# Nanobody substitutions against a Bradyrhizobium AMP-binding protein

The target is an AMP-binding protein from an unclassified Bradyrhizobium, possibly just one domain of it.

Target sequence: MSEKHNPYDVGLDKCPANFLPLTPLSFLSRTAAVYPDLTSTIYGDRSFTWAQVHERCKRFASYLRWHGVGAGDTVAAMLPNVPAMNELHFSVPMVGAALNALNVRLDPPSIAFQLDHGGAKIILVDPEFAGVITDALAQMTGPKPFVIDVDDAAFKGGKRIGEI

Starting nanobody (both chains are numbered sequentially): QVQLVESGGGLVQAGGSLRLSCAASGRTDDIAFMGWFRQAPGKERESVAAIIPIFGRKHYADSVKGRFTISRDNSKNTVYLQMNSLKPEDTAVYYCAAYVPSDEDSLDLYAYWGQGTQVTVSS

Structure prediction before any mutation:
Amino acid sequence: MSEKHNPYDVGLDKCPANFLPLTPLSFLSRTAAVYPDLTSTIYGDRSFTWAQVHERCKRFASYLRWHGVGAGDTVAAMLPNVPAMNELHFSVPMVGAALNALNVRLDPPSIAFQLDHGGAKIILVDPEFAGVITDALAQMTGPKPFVIDVDDAAFKGGKRIGEI
Amino acid sequence: QVQLVESGGGLVQAGGSLRLSCAASGRTDDIAFMGWFRQAPGKERESVAAIIPIFGRKHYADSVKGRFTISRDNSKNTVYLQMNSLKPEDTAVYYCAAYVPSDEDSLDLYAYWGQGTQVTVSS
């Protein structure tokens, strides 16, 4: 907004190019605003409200931006079905990047190919997959992604790449 | 609004260990993530390790993987850097940083820095 109080000024006259379609991001933002205290996610003995999920996604998106991830970049993930995996579907698009959610059954040569071909800048790894990812990284021919170990107390297990 | 105090630096022989601490005070609920950085004489400051409180996500520079461990005290606003198998090239001033959102609607971050603590590794 040229004035900070004009919520409808998007910088262009109304036209098809300025159309703001429903997206996963607008869904998250709107749902968190309307139903902040409503339960969004239940995993084991933990639950998260929509407000909590939105804040978690924004904070990790801020981290990704700080790390230099943006439009044209790819973030890969090899995670099981945990809240972290679902939240990446929001955090990664928030910075304009593409998410490559790797199939957890892939072998190291296939992972290396996808990381090389997709040009992944960052990969998030659950400790369960540290071994297969370590082997895949050794087989890559291009720039290796920066590795983030996912280490939430609720999801402990396995060996971590950063601790090797 | 956020103040950081590093401690635990010192002189150590190659192969030895040190544990750095960074105590955060002030408006610590606003912190998105914290990290350790270092600056050797004549070199630019570089990232060493970071911890993102949500999910306990951690990352390390390649030069310290397997030797350094970042951790956080859940009952205190303190972040630690356990440095094992120290080498002379680890000699630097080590800084703690805390990153806080610039405003609620922005993904941009503002950095708060500690004063630094000297680590010297002798051969």

All structures and binding effects here are computed by a model rather than measured.

## The CDR loops at the target surface

How does the starting binder, the first reference, respond to Ala32Val, Arg57Tyr and Pro101Trp?

Result: The variant ranks better and becomes the reference. Tyr57 in CDR2 keeps the arginine's contacts with target Phe60, Leu124 and Ile148 and adds Ala84 and Val150, a nonpolar patch that plausibly suits a ring. In CDR1, Val32 packs against target Arg59, which alanine only grazed. In CDR3, Trp101 replaces an unengaged proline, lying against target Lys58 and Arg59 and hydrogen-bonding to Ser62. Any of these could contribute.

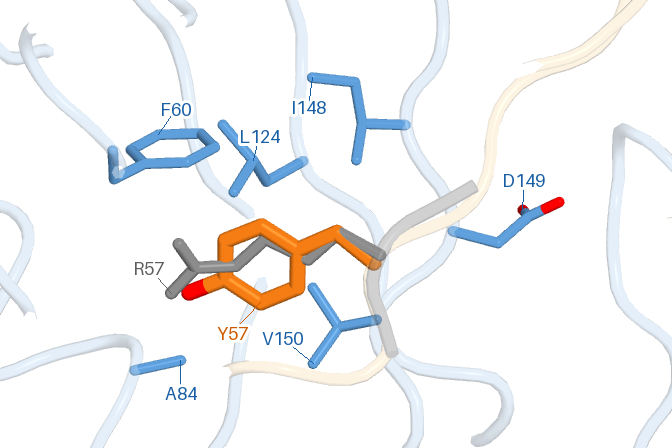
Arg57Tyr beside target Phe60, Ala84, Leu124, Ile148 and Val150, with the old side chain gray, the new one orange and target residues blue. The close-ups each come from a single predicted structure, whose polar contacts are dashed; the discussion ignores those that don't recur across predictions.

What follows from adding Pro53Trp in CDR2 and Tyr99Pro in CDR3?

Result: The pair is predicted to strengthen binding and is carried forward. Pro53 had no lasting contact, whereas Trp53 rests on target Arg59 and hydrogen-bonds to it through the backbone. Pro99 meets target Trp66 as tyrosine did. Added packing or a stiffer CDR3 may help, but their shares cannot be separated.

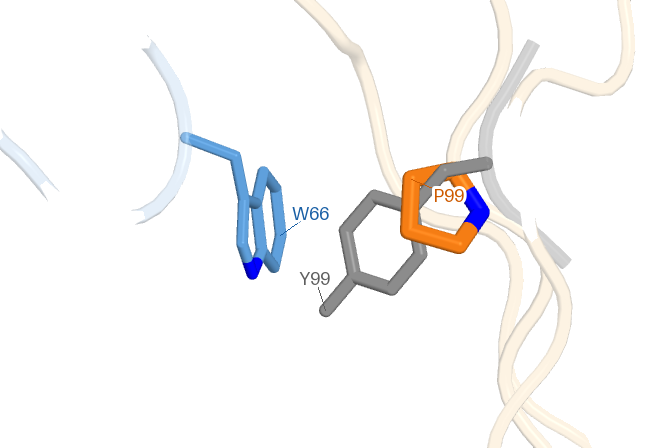
Tyr99Pro beside target Trp66.

## Around target Arg65 and Trp66

What happens when CDR3 takes Pro99Phe, Asp108Glu and Leu109Ile?

Result: This variant ranks worse, so the reference stands. Phe99 still meets target Trp66, and Glu108 preserves the salt bridge to target Arg65. Ile109 keeps Trp66 but gives up leucine's contact with target Ser62, while binder Leu107 leaves target Met94. These losses suggest a looser loop fit.

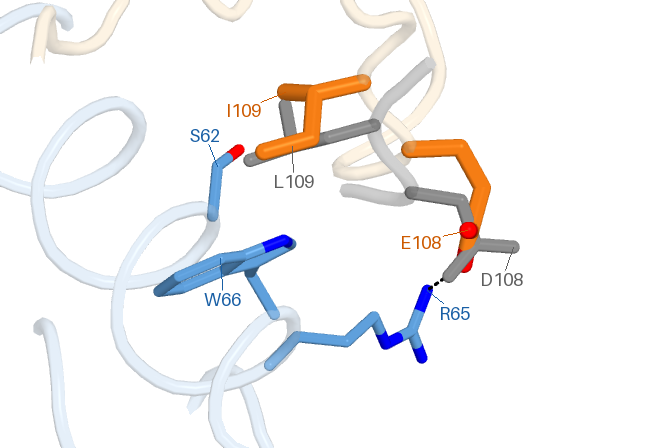
Leu109Ile and Asp108Glu with target Ser62, Arg65 and Trp66.

How do Phe33Tyr, Phe55Asn and Asp108Asn affect the complex?

Result: They are predicted to destabilize it and are dropped. Tyr33 in CDR1 retains the packing on target Tyr63 and Trp66 and adds a hydrogen bond to Trp66. Position 55 in CDR2 is marginal with either side chain. Neutral Asn108 loses the salt bridge to target Arg65, one possible cost.

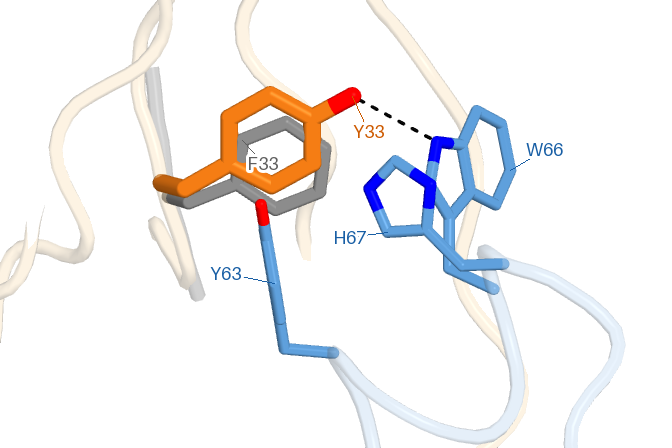
Phe33Tyr near target Tyr63, Trp66 and His67.

What is the effect of Gly56Asp in CDR2 with Leu107His and Leu109Phe in CDR3?

Result: The variant is far less likely to bind, by the model, and is set aside. Leu107 lay among target Lys58, Ala61, Ser62, Arg65 and Met94, with a backbone hydrogen bond to Ser62; histidine keeps only Arg65. Phe109 holds target Trp66 but trades Ser62 for Arg65, and Asp56 loses glycine's backbone hydrogen bond with target Asp151. The rings may fit this helix poorly, though neither is tested alone.

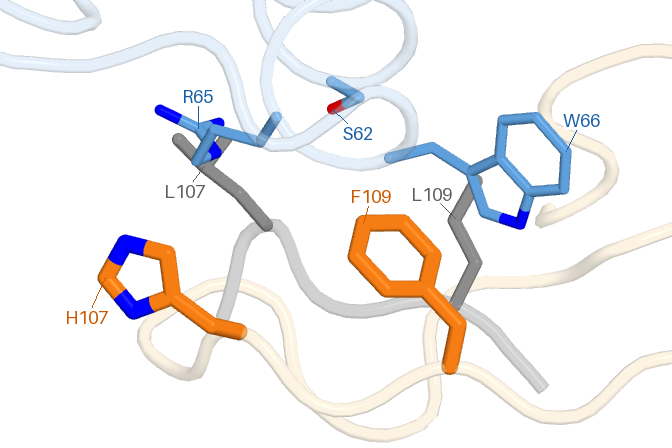
Leu107His and Leu109Phe near target Ser62, Arg65 and Trp66, with the old binder overlaid on the new pose.

How does the binder fare with Phe33Leu and Tyr57Lys?

Result: It ranks far worse, and the reference stays. The model cannot place this variant reliably, so its contacts are unknown. It lacks both the ring that met target Tyr63 and Trp66 and the ring on the Phe60 patch; either loss could matter.

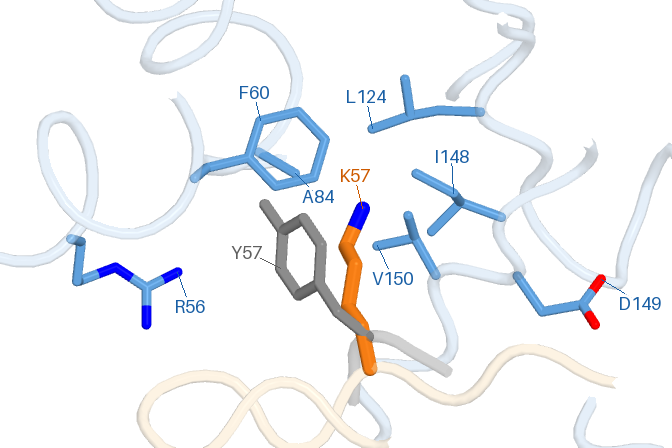
Tyr57Lys overlaid on the earlier design's pose, near target Phe60, Leu124, Ile148 and Val150.

What do Leu107Met, Asp108Glu and Leu109Ile do to CDR3?

Result: They are predicted to weaken binding and are not kept. Met107 still reaches target Lys58, Ala61 and Met94 but loses Ser62, hydrogen bond included, and Arg65. Glu108 maintains the salt bridge, while Ile109 again lets go of target Ser62. Both variants containing Glu108 and Ile109 rank worse, which casts suspicion on that pair.

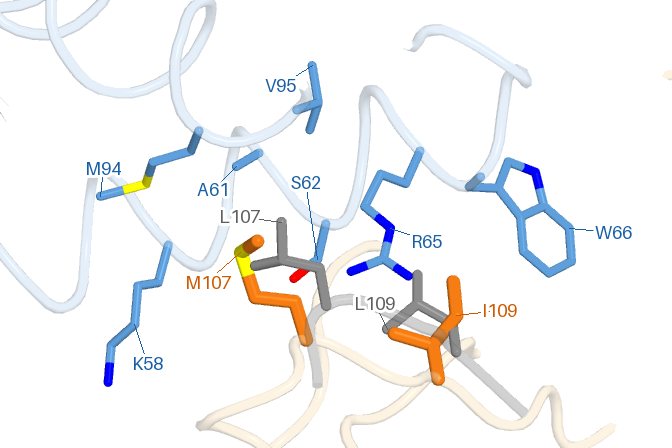
Leu107Met and Leu109Ile among target Lys58, Ala61, Ser62, Arg65, Trp66 and Met94.

## Beside target Arg56 and Arg59

What does Ile31Arg in CDR1 do by itself?

Result: It is predicted to be damaging, so isoleucine stays. Either residue makes a backbone hydrogen bond to target Arg59. Elsewhere, binder Tyr57 loses target Leu124 and binder Leu107 stops packing on Ser62. A positive charge near Arg59 may be unfavorable, although the contacts do not establish this.

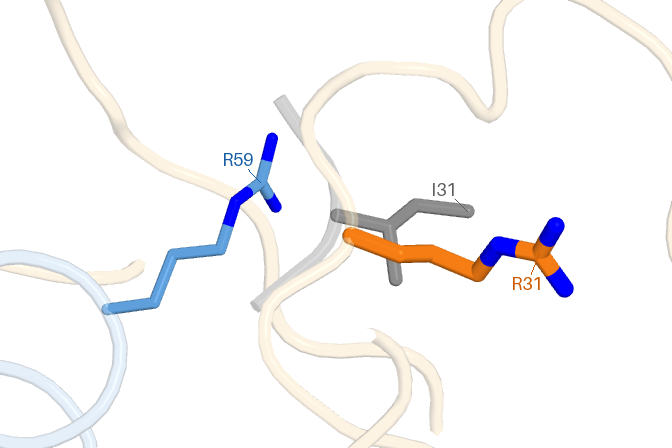
Ile31Arg beside target Arg59.

And what about Phe55Leu in CDR2?

Result: This substitution is predicted to stabilize the complex and joins the reference. Phenylalanine only brushed target Arg56 and Asp152, whereas leucine settles against Arg56 and Phe60, even as binder Ile54 leaves Arg56. A compact nonpolar side chain seems to fit here better than the ring.

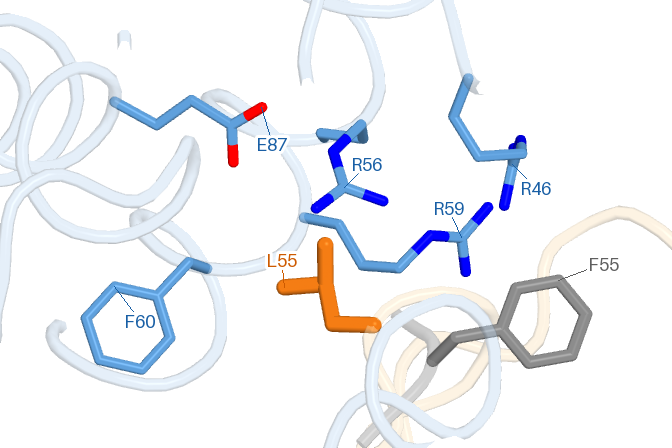
Phe55Leu with target Arg56, Arg59, Phe60 and Glu87.

## Binder position 107 and the surrounding loops

How does the new reference respond to Asp29Ser in CDR1 with Glu104Asp and Leu107Lys in CDR3?

Result: The set is predicted to be tolerated, ranking about level, and is not adopted. Position 29 remains peripheral. Asp104 loses the backbone hydrogen bond to target Lys58, Lys107 gives up leucine's packing and only skims target Arg65, and binder Asp108 loses its salt bridge. Some packing appears elsewhere, including binder Trp101 on target Glu55, but the contacts do not explain the even outcome. Neither Leu107 nor that salt bridge appears indispensable.

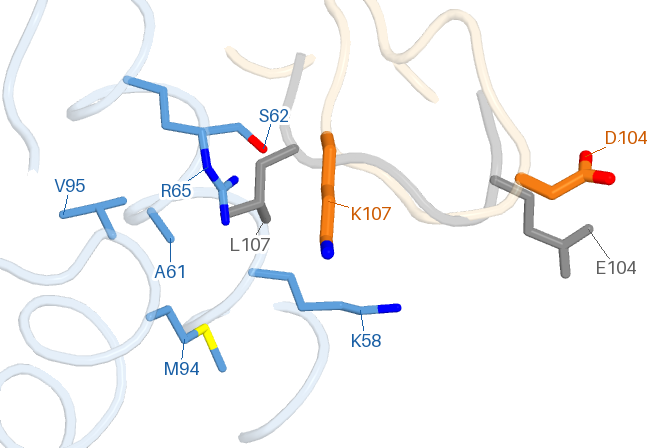
Leu107Lys and Glu104Asp near target Lys58, Ala61, Ser62, Arg65 and Met94.

What comes of Leu55Glu and Lys58Pro in CDR2 together with Leu107Ile?

Result: The variant ranks far worse and is discarded. No dependable bound structure emerges. In the reference, binder Lys58 forms a backbone hydrogen bond with target Asp149 and a salt bridge with Asp151. Proline has neither a backbone NH nor a charge, and Glu55 would put an acid where leucine met target Phe60. These are plausible causes, and Ile107 may also contribute.

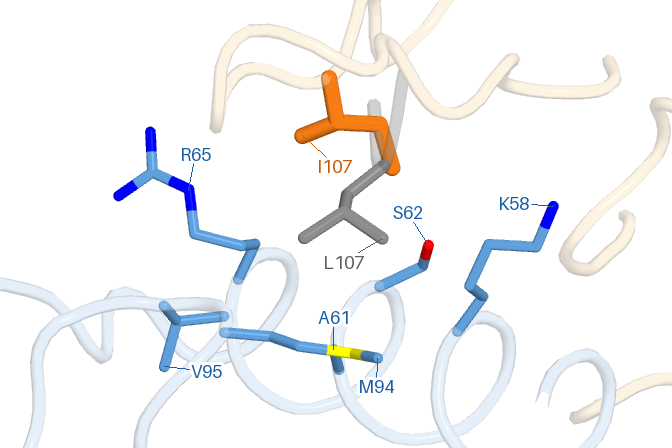
Leu107Ile with target Lys58, Ala61, Ser62, Arg65 and Met94.

## CDR1 and CDR2 along the helix and strand

What is the effect of Phe33Glu alone?

Result: It is predicted to weaken binding greatly, and Phe33 is retained. Glutamate hydrogen-bonds to target Tyr63 and still touches Trp66, but the packing on Tyr63 disappears. Binder Val32, Ile52 and Trp53 also come off target Arg59. A new salt bridge from binder Asp30 to Arg59 evidently does not compensate, suggesting that this aromatic site wants a ring.

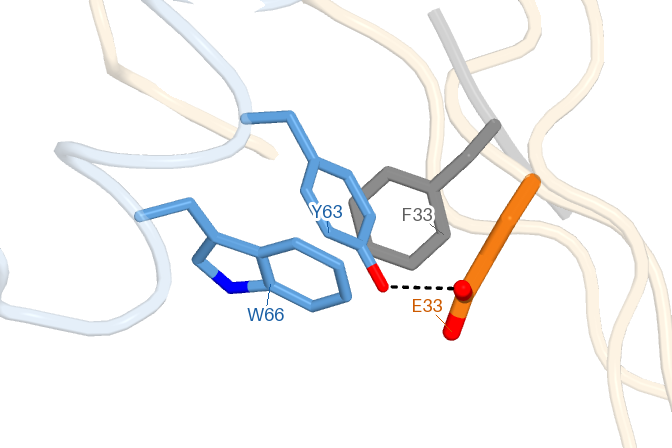
Phe33Glu beside target Tyr63 and Trp66.

How does the neighboring substitution Val32Leu fare?

Result: By the model, it makes the binder far less likely to bind, so valine stays. Leucine packs on target Arg59 and adds a backbone hydrogen bond to it, but loses Ser62, and binder Trp53 leaves Arg59. Such modest changes hardly explain so large a drop; the longer side chain may crowd a tight space.

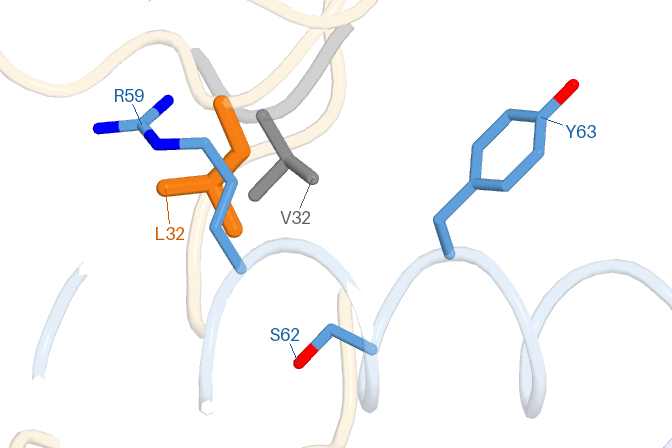
Val32Leu near target Arg59, Ser62 and Tyr63.

What happens with Phe33Tyr and Tyr57Gly?

Result: The pair is predicted to be severely damaging and is left behind. Tyr33 again packs on target Tyr63 and Trp66 and hydrogen-bonds to Trp66. Gly57 has no side chain to cover the Phe60 patch and only grazes target Ile148, Asp149 and Val150. Several binder contacts with target Arg59 also vanish. Since the earlier Tyr33 variant suffered less, the emptied patch is the likelier cause.

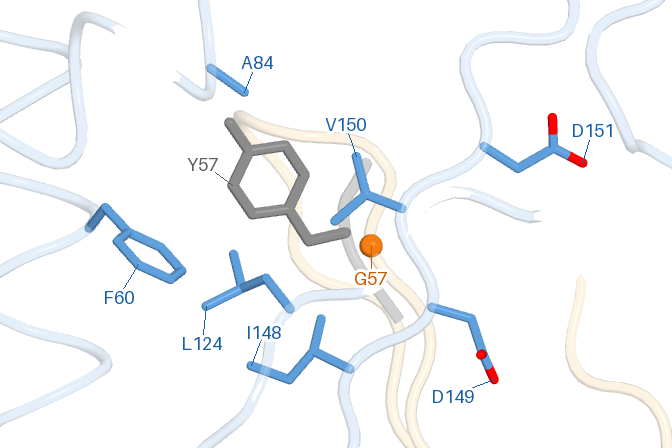
Tyr57Gly with target Phe60, Ala84, Leu124, Ile148 and Val150.

What does Gly56Asp do on its own?

Result: It is predicted to be neutral, and the reference is unchanged. In this background glycine only brushes target Asp151, and aspartate only brushes Asp149. Binder Trp53 leaves target Arg59 at no apparent cost. This points to Leu107His and Leu109Phe for the earlier large drop, although the reference then was different.

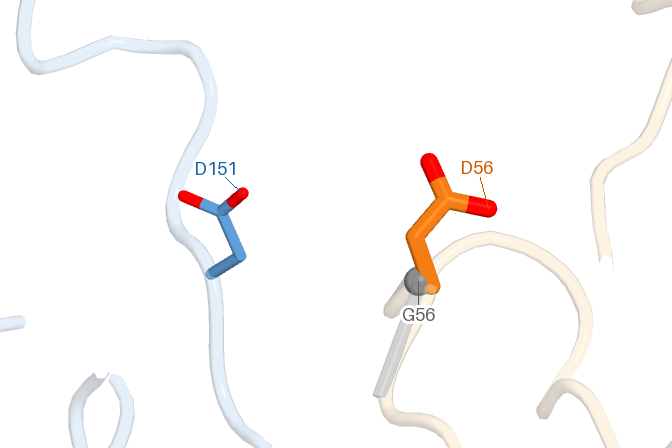
Gly56Asp beside target Asp151.

How do Phe33Asn, Tyr57His and Leu107Ile fare together?

Result: The variant ranks far worse and is not taken up. Its position on the target is too uncertain to read contacts from. Asn33 removes the ring beside target Tyr63 and Trp66, His57 offers the Phe60 patch a smaller, more polar ring, and Ile107 changes the branching near target Met94. The loss fits earlier results at 33 and 57 without isolating either.

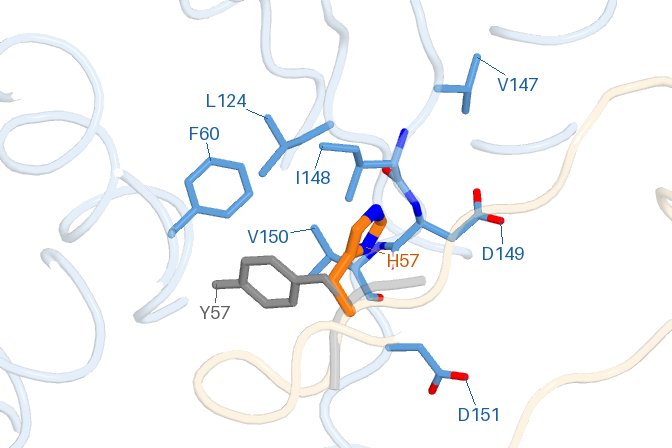
Tyr57His overlaid on the earlier design's pose, near target Phe60, Leu124, Ile148 and Val150.

## The complex and the target's preferences

The best design carries Ala32Val, Pro53Trp, Phe55Leu, Arg57Tyr, Tyr99Pro and Pro101Trp. It ranks far better than the start, and its interface is predicted with confidence.

Final sequence: QVQLVESGGGLVQAGGSLRLSCAASGRTDDIVFMGWFRQAPGKERESVAAIIWILGYKHYADSVKGRFTISRDNSKNTVYLQMNSLKPEDTAVYYCAAPVWSDEDSLDLYAYWGQGTQVTVSS

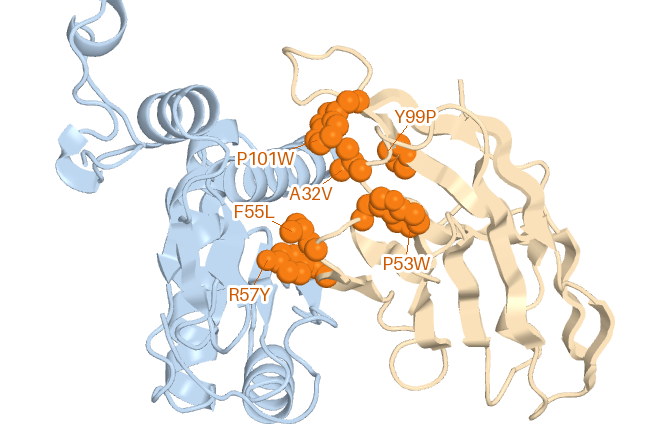
The final complex, with the target pale blue, the binder pale orange and side chains that differ from the start as orange spheres.

The predictions favor phenylalanine at binder position 33, against target Tyr63 and Trp66, and tyrosine at 57, over target Phe60, Ala84, Leu124, Ile148 and Val150. They also favor precisely sized nonpolar side chains: valine at 32 against target Arg59 and Ser62, and leucine at 55 against target Arg56 and Phe60. Trp53 and Trp101 flank target Arg59 and Pro99 meets Trp66, though each arrived with other substitutions.

Binder Lys58, paired with target Asp149 and Asp151, and Leu109, on target Ser62 and Trp66, look worth keeping, on evidence from combined substitutions only. Leu107 and Asp108 fit the helix around target Arg65, yet one variant loses their contacts without penalty. Position 56 accepts aspartate as well as glycine.

The predictions argue against glutamate at 33, leucine at 32 and arginine at 31, and, less directly, against small or charged replacements for Tyr57, proline at 58, and His107 combined with Phe109. Across these variants, the model tends to favor well-fitted nonpolar packing over an extra hydrogen bond or salt bridge.